# Substitutions in a minibinder against a bacterial tyrosine kinase

The target is a non-specific protein-tyrosine kinase from Bacillales.

Target sequence: MVLNKRKSESAVRKRNLIAYTNPESIISEQYRTIRTNLYFINGERKSNTLLITSPGKWEGKSTTASNIAVSMAQQKEKVLLIDGSLRNPSVHHIFKTANNTGLTDILTGKVSFEETVISSEIGSLDILTSGTIPFNPAELLASEMMKQLLQKVSSLYDIILIDSPPVLEVTDTKILANLSNGVVLVVRKDKTKMESAIESRKVLEYARSSIVGVILNEKN

Starting binder sequence: SIEFPDVNTKEKAKKLAKKVEKEIEKLEKKDKDEEDEKELEFLKLLLVSLMMMIEDDSGNFSIVSV

Predicted starting complex, target first:
């Protein structure tokens, strides 16, 4: 059965994603290196789910998660990017899509995944935005519906990337990390303090999650 | 300034950590302008990231600059 995907009307605006606009640049090559390393980490995987987070706000995690997703999809991977930042969603802004329905609405039983997922038209990259902002995000992310959704999409995609809230700000990230195979920590030159990176590692270790890579973001 | 190629082995991480430690020491001894302070904070963050890789037991940890 072919997925009934919504189409993105803002494909041109994706030009702000460096992996899409300048695929041969050194920065785009570095995103492809991340993909290769994550692939080998998950080569025997039962789940192909990777969480993208940062110690705090404004460290470039959502743009970085989006660029990783684009780079993987351009190399013939079937990629799903999920906006797991239900309190402060950003993926729909980056890809210039609607966000009327999304992850929250699937988790509350209002819509199906097939009705909700958006084709980015960048290779085999699909996007699941956050949708309705819930009052109980952590409860929804911890639900049996979330586990069932991740099991379902793991059979449909080679890689699932979850963009999450900052790890030091809310418990949502710990819940999502526990559902994933590994965590990529995004830190920003000239903003992220060493102490925040150390604390992020401790929080993730307590959640029994493994950091499998660090991305040093030099921009902004 | 230090160029940061991809670091995908513990041996590369250990070598880079030694270089980063030396550069941190140089910067801490000088009178610093705003750019020097930014470089110092970045090198400290890089060193922490390298130590995470060095201490990783999986063997499949990478540090990438973007």
């Amino acid at each position: 059965m072919v997925l009934n995907k919504r189409k993105s009307e803002s494909a041109v605006r994706k030009r702000n994603l460096i992996a899409y606009t300048n695929p041969e640049s050194i920065i785009s090559e570095q995103y492809r290196t991340i993909r290769t390393n994550l692939y080998f980490i998950n080569g025997e995987r039962k789940s192909n789910t990777l969480l993208i987070t940062s110690p705090g706000k404004w460290e470039g995690k959502s743009t970085t998660a989006s660029n990783i997703a684009v780079s993987m999809a351009q190399q013939k991977e079937k990629v799903l990017l999920i906006d797991g930042s239900l309190r402060n969603p950003s993926v729909h802004h980056i890809f210039k899509t609607a966000n009327n329905t999304g992850l929250t609405d699937i988790l509350t039983g209002k819509v199906s995944f097939e009705e909700t997922v958006i084709s980015s038209e960048i290779g085999s990259l699909d996007i699941l935005t956050s949708g309705t902002i819930p009052f109980n995000p952590a409860e929804l992310l911890a639900s049996e519906m979330m586990k069932q959704l991740l099991q379902k999409v793991s059979s449909l995609y080679d890689i699932i990337l979850i963009d999450s809230p900052p790890v030091l700000e809310v418990t949502d990230t710990k819940i999502l990390a526990n559902l994933s195979n590994g965590v990529v920590l995004v830190v920003r030159k000239d903003k992220t303090k060493m102490e925040s990176a150390i604390e992020s590692r401790k929080v993730l270790e307590y959640a029994r999650s493994s950091i499998v890579g660090v991305i040093l973001n030099e921009k902004n | 300034s230090i160029e940061f190629p991809d670091v995908n082995t513990k041996e590369k991480a250990k070598k880079l950590a030694k270089k980063v430690e030396k550069e941190i020491e140089k910067l801490e001894k000088k009178d610093k302008d705003e750019e020097d302070e930014k470089e110092l904070e970045f090198l400290k963050l890089l060193l922490v990231s390298l130590m995470m890789m060095i201490e990783d037991d999986s063997g499949n940890f990478s540090i990438v600059s973007v």

All structures and outcomes here are computed predictions, and none has been measured in the lab.

## Trial 1: D6V

The binder substitution D6V is worth a look, because it improves predicted binding to the target. The starting design cannot be placed on the kinase with any confidence, whereas this variant settles into position with V6, a loop residue, against the target's Q30.

Trading a charged aspartate for a small hydrophobic side chain plausibly makes this loop easier to bury, though there are no reliable earlier contacts to compare. D6V is carried forward.

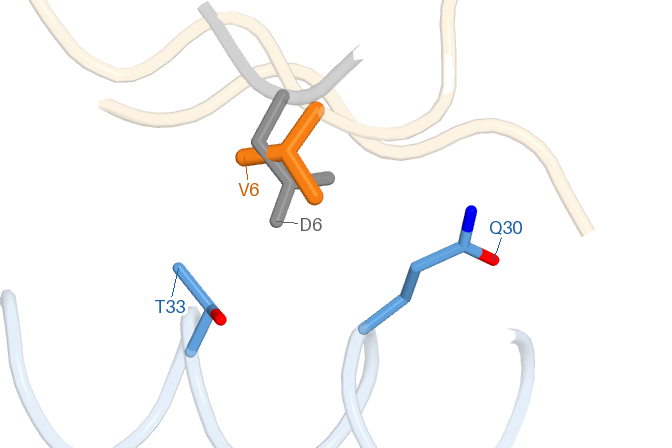
D6V near target Q30 and T33, with the old side chain in gray, the new one in orange and the target's residues in blue. Each close-up shows one of several predicted models, with close polar atoms joined by dashes; the discussion ignores those that don't recur across predictions.

## Trial 2: F4L, V48E and M52R

For the binder in complex with the target, combining F4L, V48E and M52R is predicted to reduce affinity sharply. In the best design so far, loop residue F4 rests on target L216. On the binder's second helix, V48 meets target M194 and I198, while M52 lies against target A197 and R201.

The variant has no dependable binding position. A glutamate facing hydrophobic residues and an arginine facing another arginine both look costly, but the blame cannot be divided among the three substitutions. All are dropped.

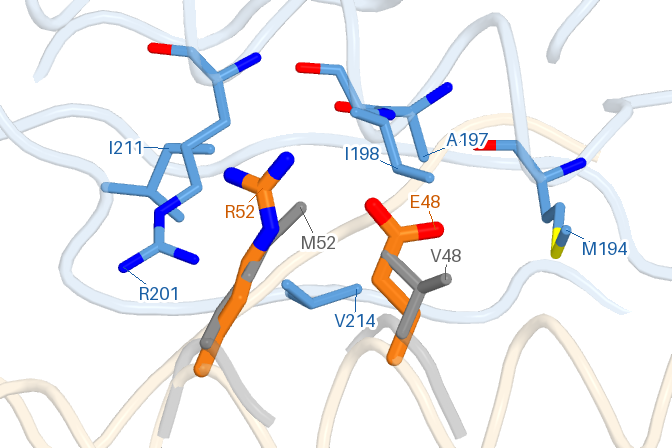
M52R and V48E laid onto the earlier design's pose, near target M194, A197, I198 and R201.

## Trial 3: V48I

The computed verdict on V48I is that it is detrimental. Isoleucine adds just one carbon to the helix residue that sits against target M194 and I198, yet the binder's placement becomes uncertain.

Both side chains are hydrophobic and branched near the backbone, so the likely problem is a lack of room. V48 stays.

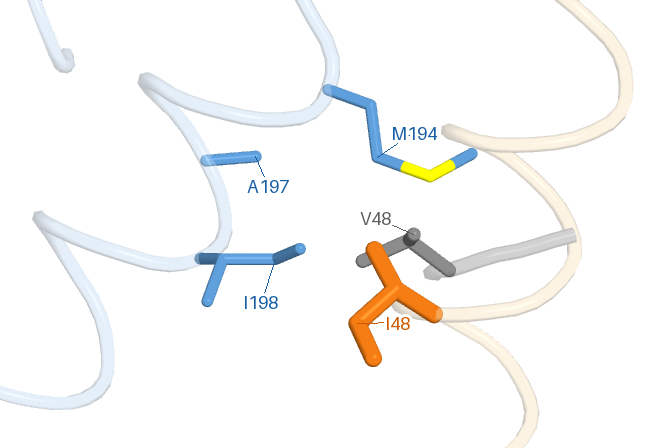
V48I beside target M194, A197 and I198.

## Trial 4: F61W

The F61W variant's predicted affinity for the target falls steeply. F61 reaches from a binder loop onto target I211, V212, G213 and V214, and with tryptophan there, no convincing complex emerges.

This largely nonpolar stretch suits an aromatic ring, but tryptophan's double ring may be too bulky for it. The design keeps F61.

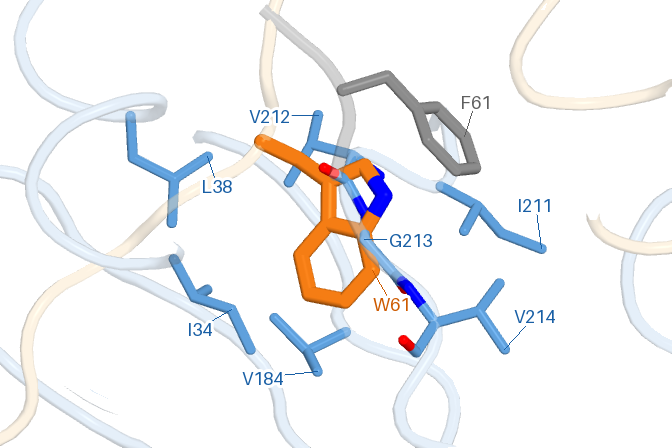
F61W overlaid on the earlier design's pose, among target I34, L38, V184 and I211 through V214.

## Trial 5: V64R

Owing to V64R, the modelled complex weakens greatly. V64 belongs to the binder's strand, where its backbone hydrogen-bonds to target V214 and L216 and it nestles against target Q30 and I34. With arginine, the binder no longer docks reliably.

Valine favors strands and fits compact spaces. A long, charged side chain probably cannot be housed here without disturbing the pairing between the binder and target strands, and V64 is retained.

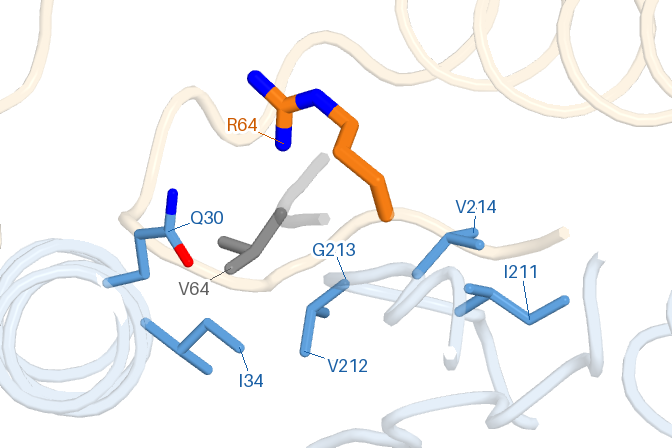
V64R placed on the earlier design's pose, with target Q30, I34 and I211 through V214.

## Trial 6: S49I

What S49I does, basically, is give predicted binding a large boost. This position on the second helix touches target V214 both before and after, but isoleucine offers that valine a broad hydrocarbon surface in place of a small polar one. The better chemical match is the likely source of the gain.

Elsewhere, binder S65 gains a hydrogen bond to target E218, while binder V6 and L45 lose their packing against target Q30 and L216, respectively. S49I joins D6V in the best design so far.

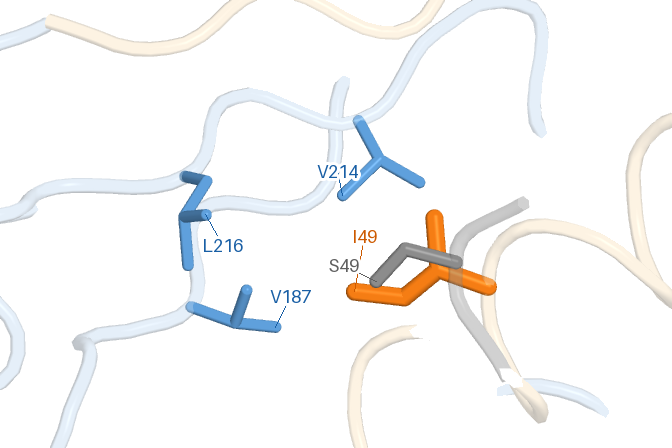
S49I with target V187, V214 and L216.

## Trial 7: E3S, K44Y and S65A

The combination of E3S, K44Y and S65A is worth a look, because it hardly moves predicted binding. Binder loop position 3 has no lasting target contact in either form, and helix position 44 leans on target M194 as either lysine or tyrosine.

On the binder's strand, S65A exchanges a hydrogen bond to target E218 for a backbone hydrogen bond to target Q30. Binder E41 also gains a salt bridge with target K193. These effects may each be small, or they may cancel, and the set is not kept.

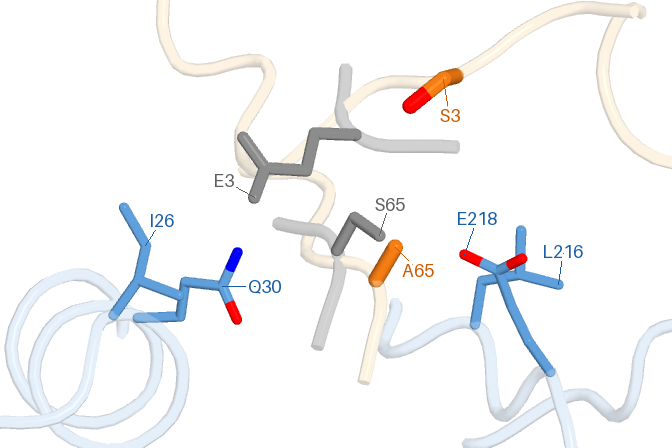
S65A and E3S with target I26, Q30, L216 and E218.

## Trial 8: E41S

In the modelled complex, E41S is an affinity-neutral change. This residue on the second helix only grazes target K193, whether it is glutamate or serine, which suggests that its charge contributes little.

Binder V6 picks up a contact with target T33, and binder S62 one with target N37, with no net benefit. E41 remains.

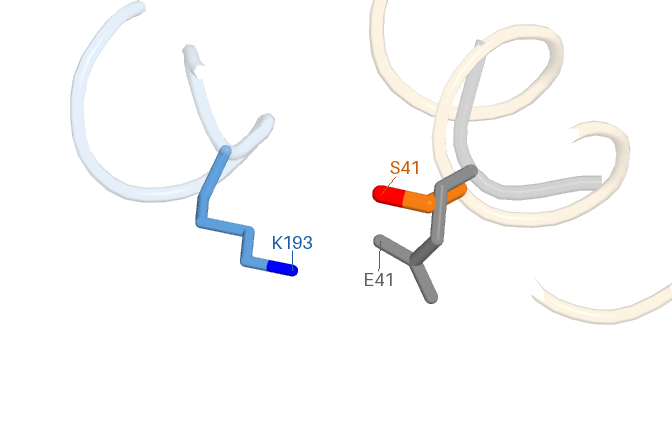
E41S next to target K193.

## Trial 9: N60G, I63L and V66E

For N60G, I63L and V66E together, the predicted verdict is strongly detrimental. Binder V66, at the end of the strand, sits against target Y31, I34, I215 and N217 and makes backbone hydrogen bonds with target L216 and E218. Glutamate keeps only the bond to L216.

In the binder's loop, N60G gives up contact with target I41 and merely brushes target N37 and V212. On the strand, I63L makes closer contact with target V214. The whole binder shifts, and its L45 and V64 come away from target V187 and I34, respectively. Putting a charge into the mostly hydrophobic surroundings of V66 is a reasonable suspect, but this trial does not isolate it. None of the three is adopted.

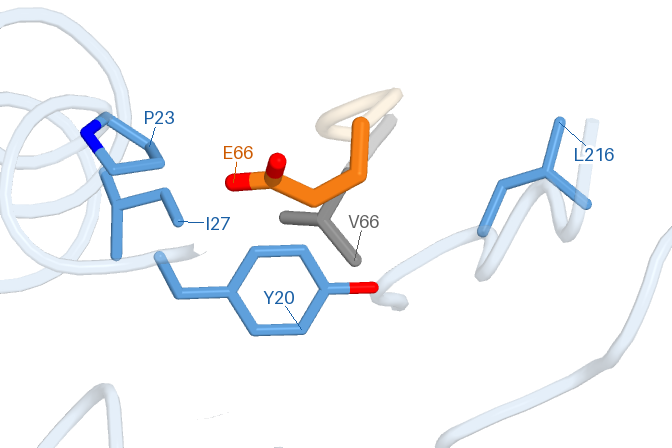
V66E with the old binder laid onto the new pose, near target Y20, P23, I27 and L216.

## Trial 10: N60L

The N60L variant's computed affinity for the target decreases. Both side chains reach from the binder's loop to target I41, and binder S62 even adds a contact with target N37.

The contacts do not explain this loss, though it shows that a hydrophobic neighbor does not always call for a hydrophobic partner. N60 stays.

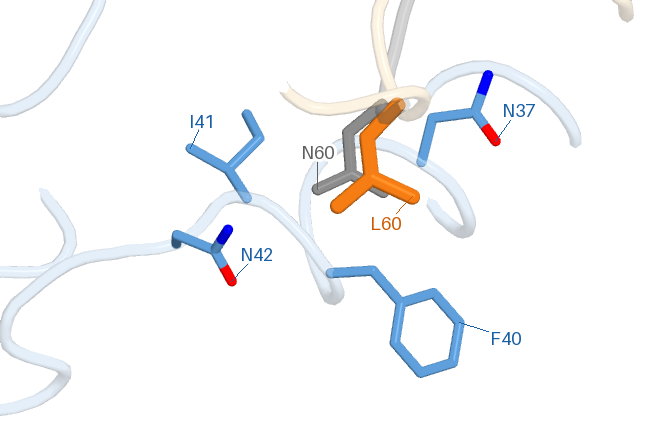
N60L with the old binder overlaid on the new pose, beside target N37, F40, I41 and N42.

## Trial 11: F61P

Owing to F61P, the complex is expected to weaken severely. In the best design so far, F61 covers target I211, V212 and V214. Proline reaches only V212, and binder L45 also loses touch with target V187.

Proline both removes the aromatic ring and constrains the backbone. Taken with F61W, this suggests that the site prefers something of phenylalanine's size and shape, and F61 is kept again.

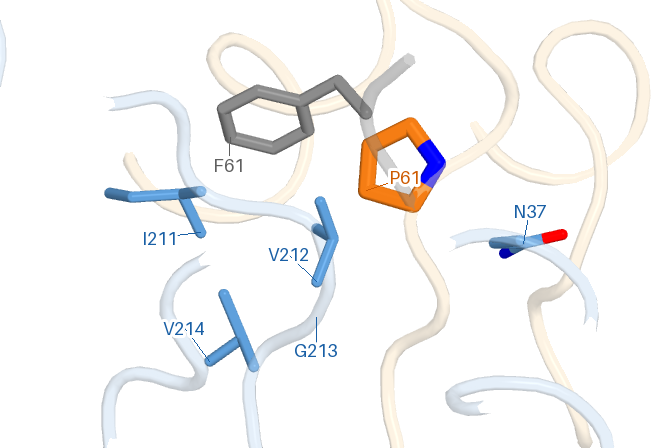
F61P with target N37 and I211 through V214.

## Trial 12: P5K, E55D and S65A

What P5K, E55D and S65A do together is boost predicted binding. Binder loop residue P5 has no consistent target contact, and its lysine replacement just skims target Q30. On the second helix, E55D preserves the salt bridge to target R201 with a shorter side chain. On the strand, S65A loses its hydrogen bond to target E218 and lightly touches target Q30, L216 and E218.

Binder V6 regains its packing against target Q30, and binder N60 adds a contact with target N37. The benefit may come from these small adjustments, but no single substitution can claim it, and S65A was also part of a neutral set in trial 7. All three are carried forward.

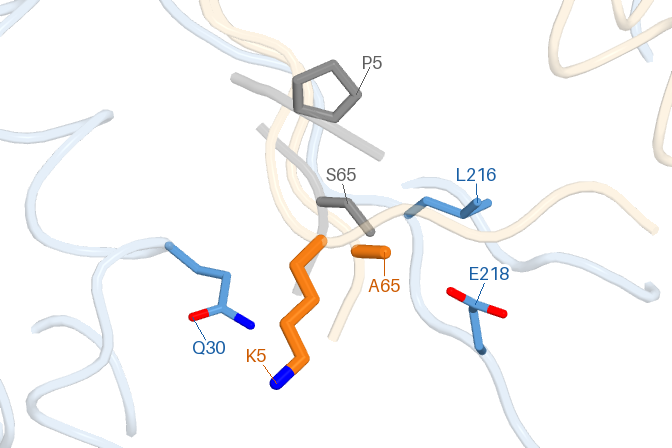
S65A and P5K with target Q30, L216 and E218.

## Trial 13: M52E

M52E is worth a look, because it impairs modelled binding. Methionine at this helix position spans target A197 and R201. Glutamate still lies against R201 and forms a salt bridge with it, but leaves A197. Binder K44 also parts from target M194, while binder N60 gains target F40.

The new charge pair apparently does not make up for the lost nonpolar packing, so M52 stays.

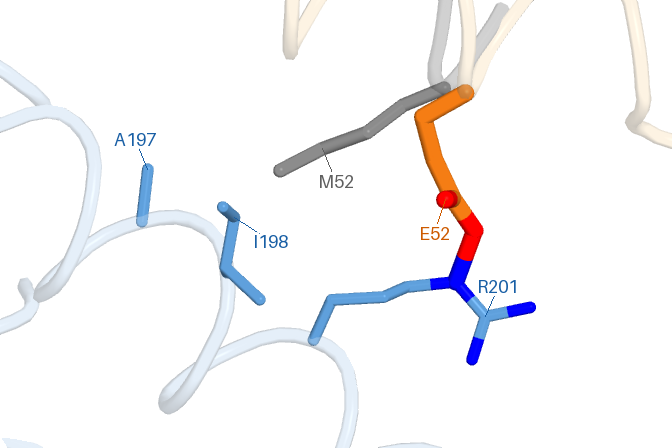
M52E facing target A197, I198 and R201.

## Trial 14: V66I

For the bound minibinder, V66I is predicted to be affinity-neutral. The end of the strand keeps its backbone hydrogen bonds with target L216 and E218 and its contact with target I215, while trading target Y31 for N217. Binder K5 and N60 gain contacts with target I26 and F40, respectively.

Unlike binder position 48, this site seems to have room for an extra carbon. With no clear gain, the design retains V66.

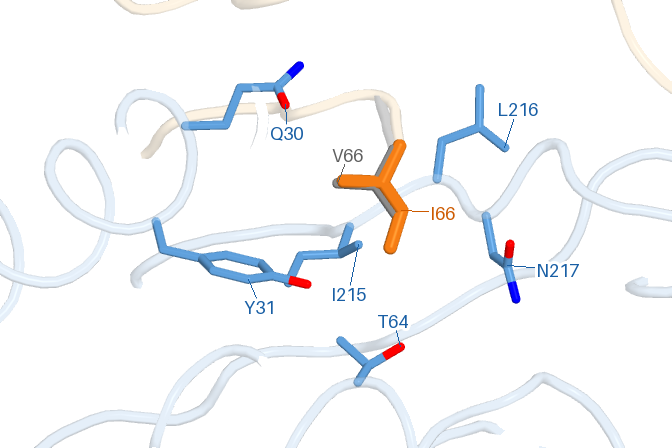
V66I among target Q30, Y31, I215, L216 and N217.

## Trial 15: M52V

The prediction for M52V comes back as detrimental. Valine holds on to target R201 but loses target A197, and binder K44 again separates from target M194.

The same losses appear with glutamate, so hydrophobicity alone does not seem sufficient. Methionine probably suits this spot by being both nonpolar and long, and it remains in place.

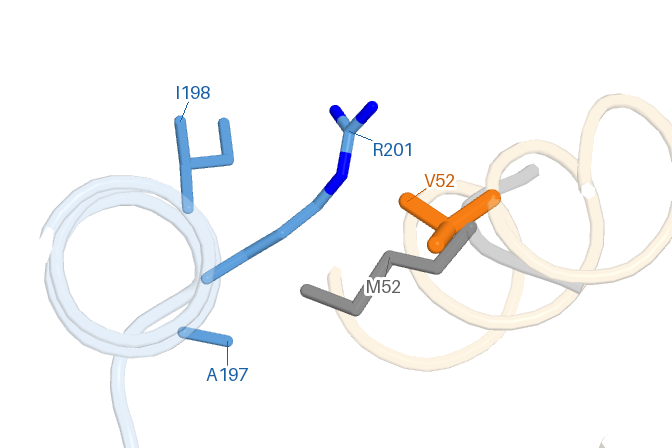
M52V beside target A197, I198 and R201.

## Trial 16: F42D, M52V and V64I

With F42D, M52V and V64I, predicted affinity for the target drops sharply. Beforehand, F42 on the binder's second helix lies against target K189 and L216, M52 against target A197 and R201, and V64 against target Q30 and I34 as it pairs with the target's strand. Afterward, the binder has no well-defined position.

M52V is already unfavorable alone. Replacing an aromatic ring with a charge, or crowding the strand with isoleucine, could add to the damage, but neither is tested separately. The set is discarded.

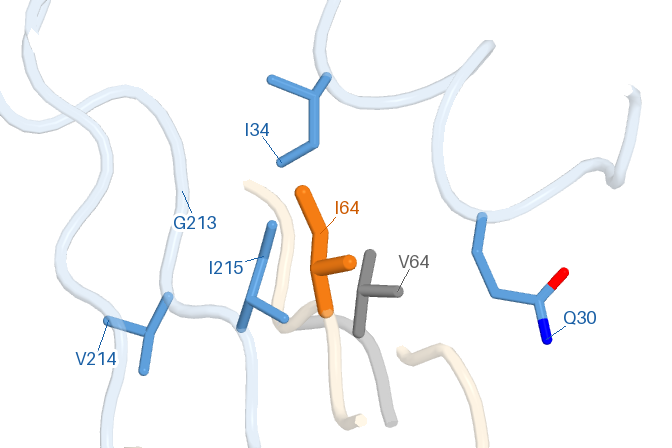
V64I laid onto the earlier design's pose, with target Q30, I34, G213, V214 and I215.

## The final design

The overall best design comes from trial 12 and carries P5K, D6V, S49I, E55D and S65A. It is predicted to bind far better than the starting design, and its interface is modelled with confidence.

Final binder sequence: SIEFKVVNTKEKAKKLAKKVEKEIEKLEKKDKDEEDEKELEFLKLLLVILMMMIDDDSGNFSIVAV

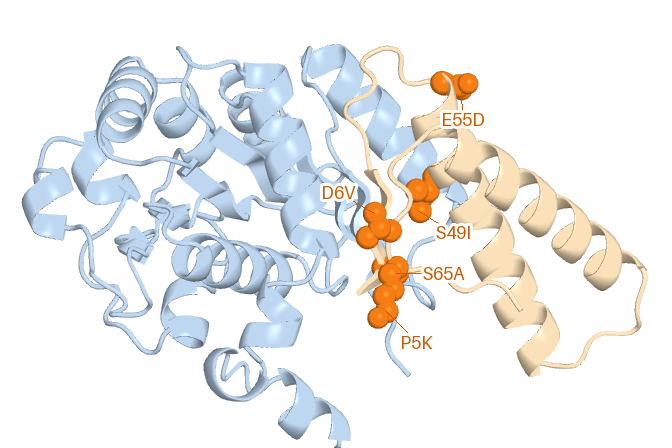
The whole final complex, with the target in pale blue, the binder in pale orange and the side chains that differ from the start as orange spheres.

## What this target wants from a binder

The predictions favor a binder strand that pairs with the target from V212 to E218, through backbone hydrogen bonds from binder S62, V64 and V66. Compact, branched hydrophobic side chains suit it, with valine at 64 and either valine or isoleucine at 66. In the binder's preceding loop, phenylalanine is preferred at 61, and asparagine does better than leucine at 60.

On the binder's second helix, they favor nonpolar side chains matched in size to their sites: isoleucine at 49 against target V214, valine at 48 against target M194 and I198, and methionine at 52 across target A197 and R201. An acidic residue at binder position 55 supplies a salt bridge to that same arginine. Near the binder's N-terminus, valine is preferred to aspartate at 6. Binder F4 and F42 both cover target L216, although their individual importance is untested.

The predictions argue against extra bulk at binder positions 48 and 61, proline at 61, arginine at 64, and glutamate or valine at 52. Charges at 42, 48 and 66 also look risky, though that evidence comes only from combined substitutions.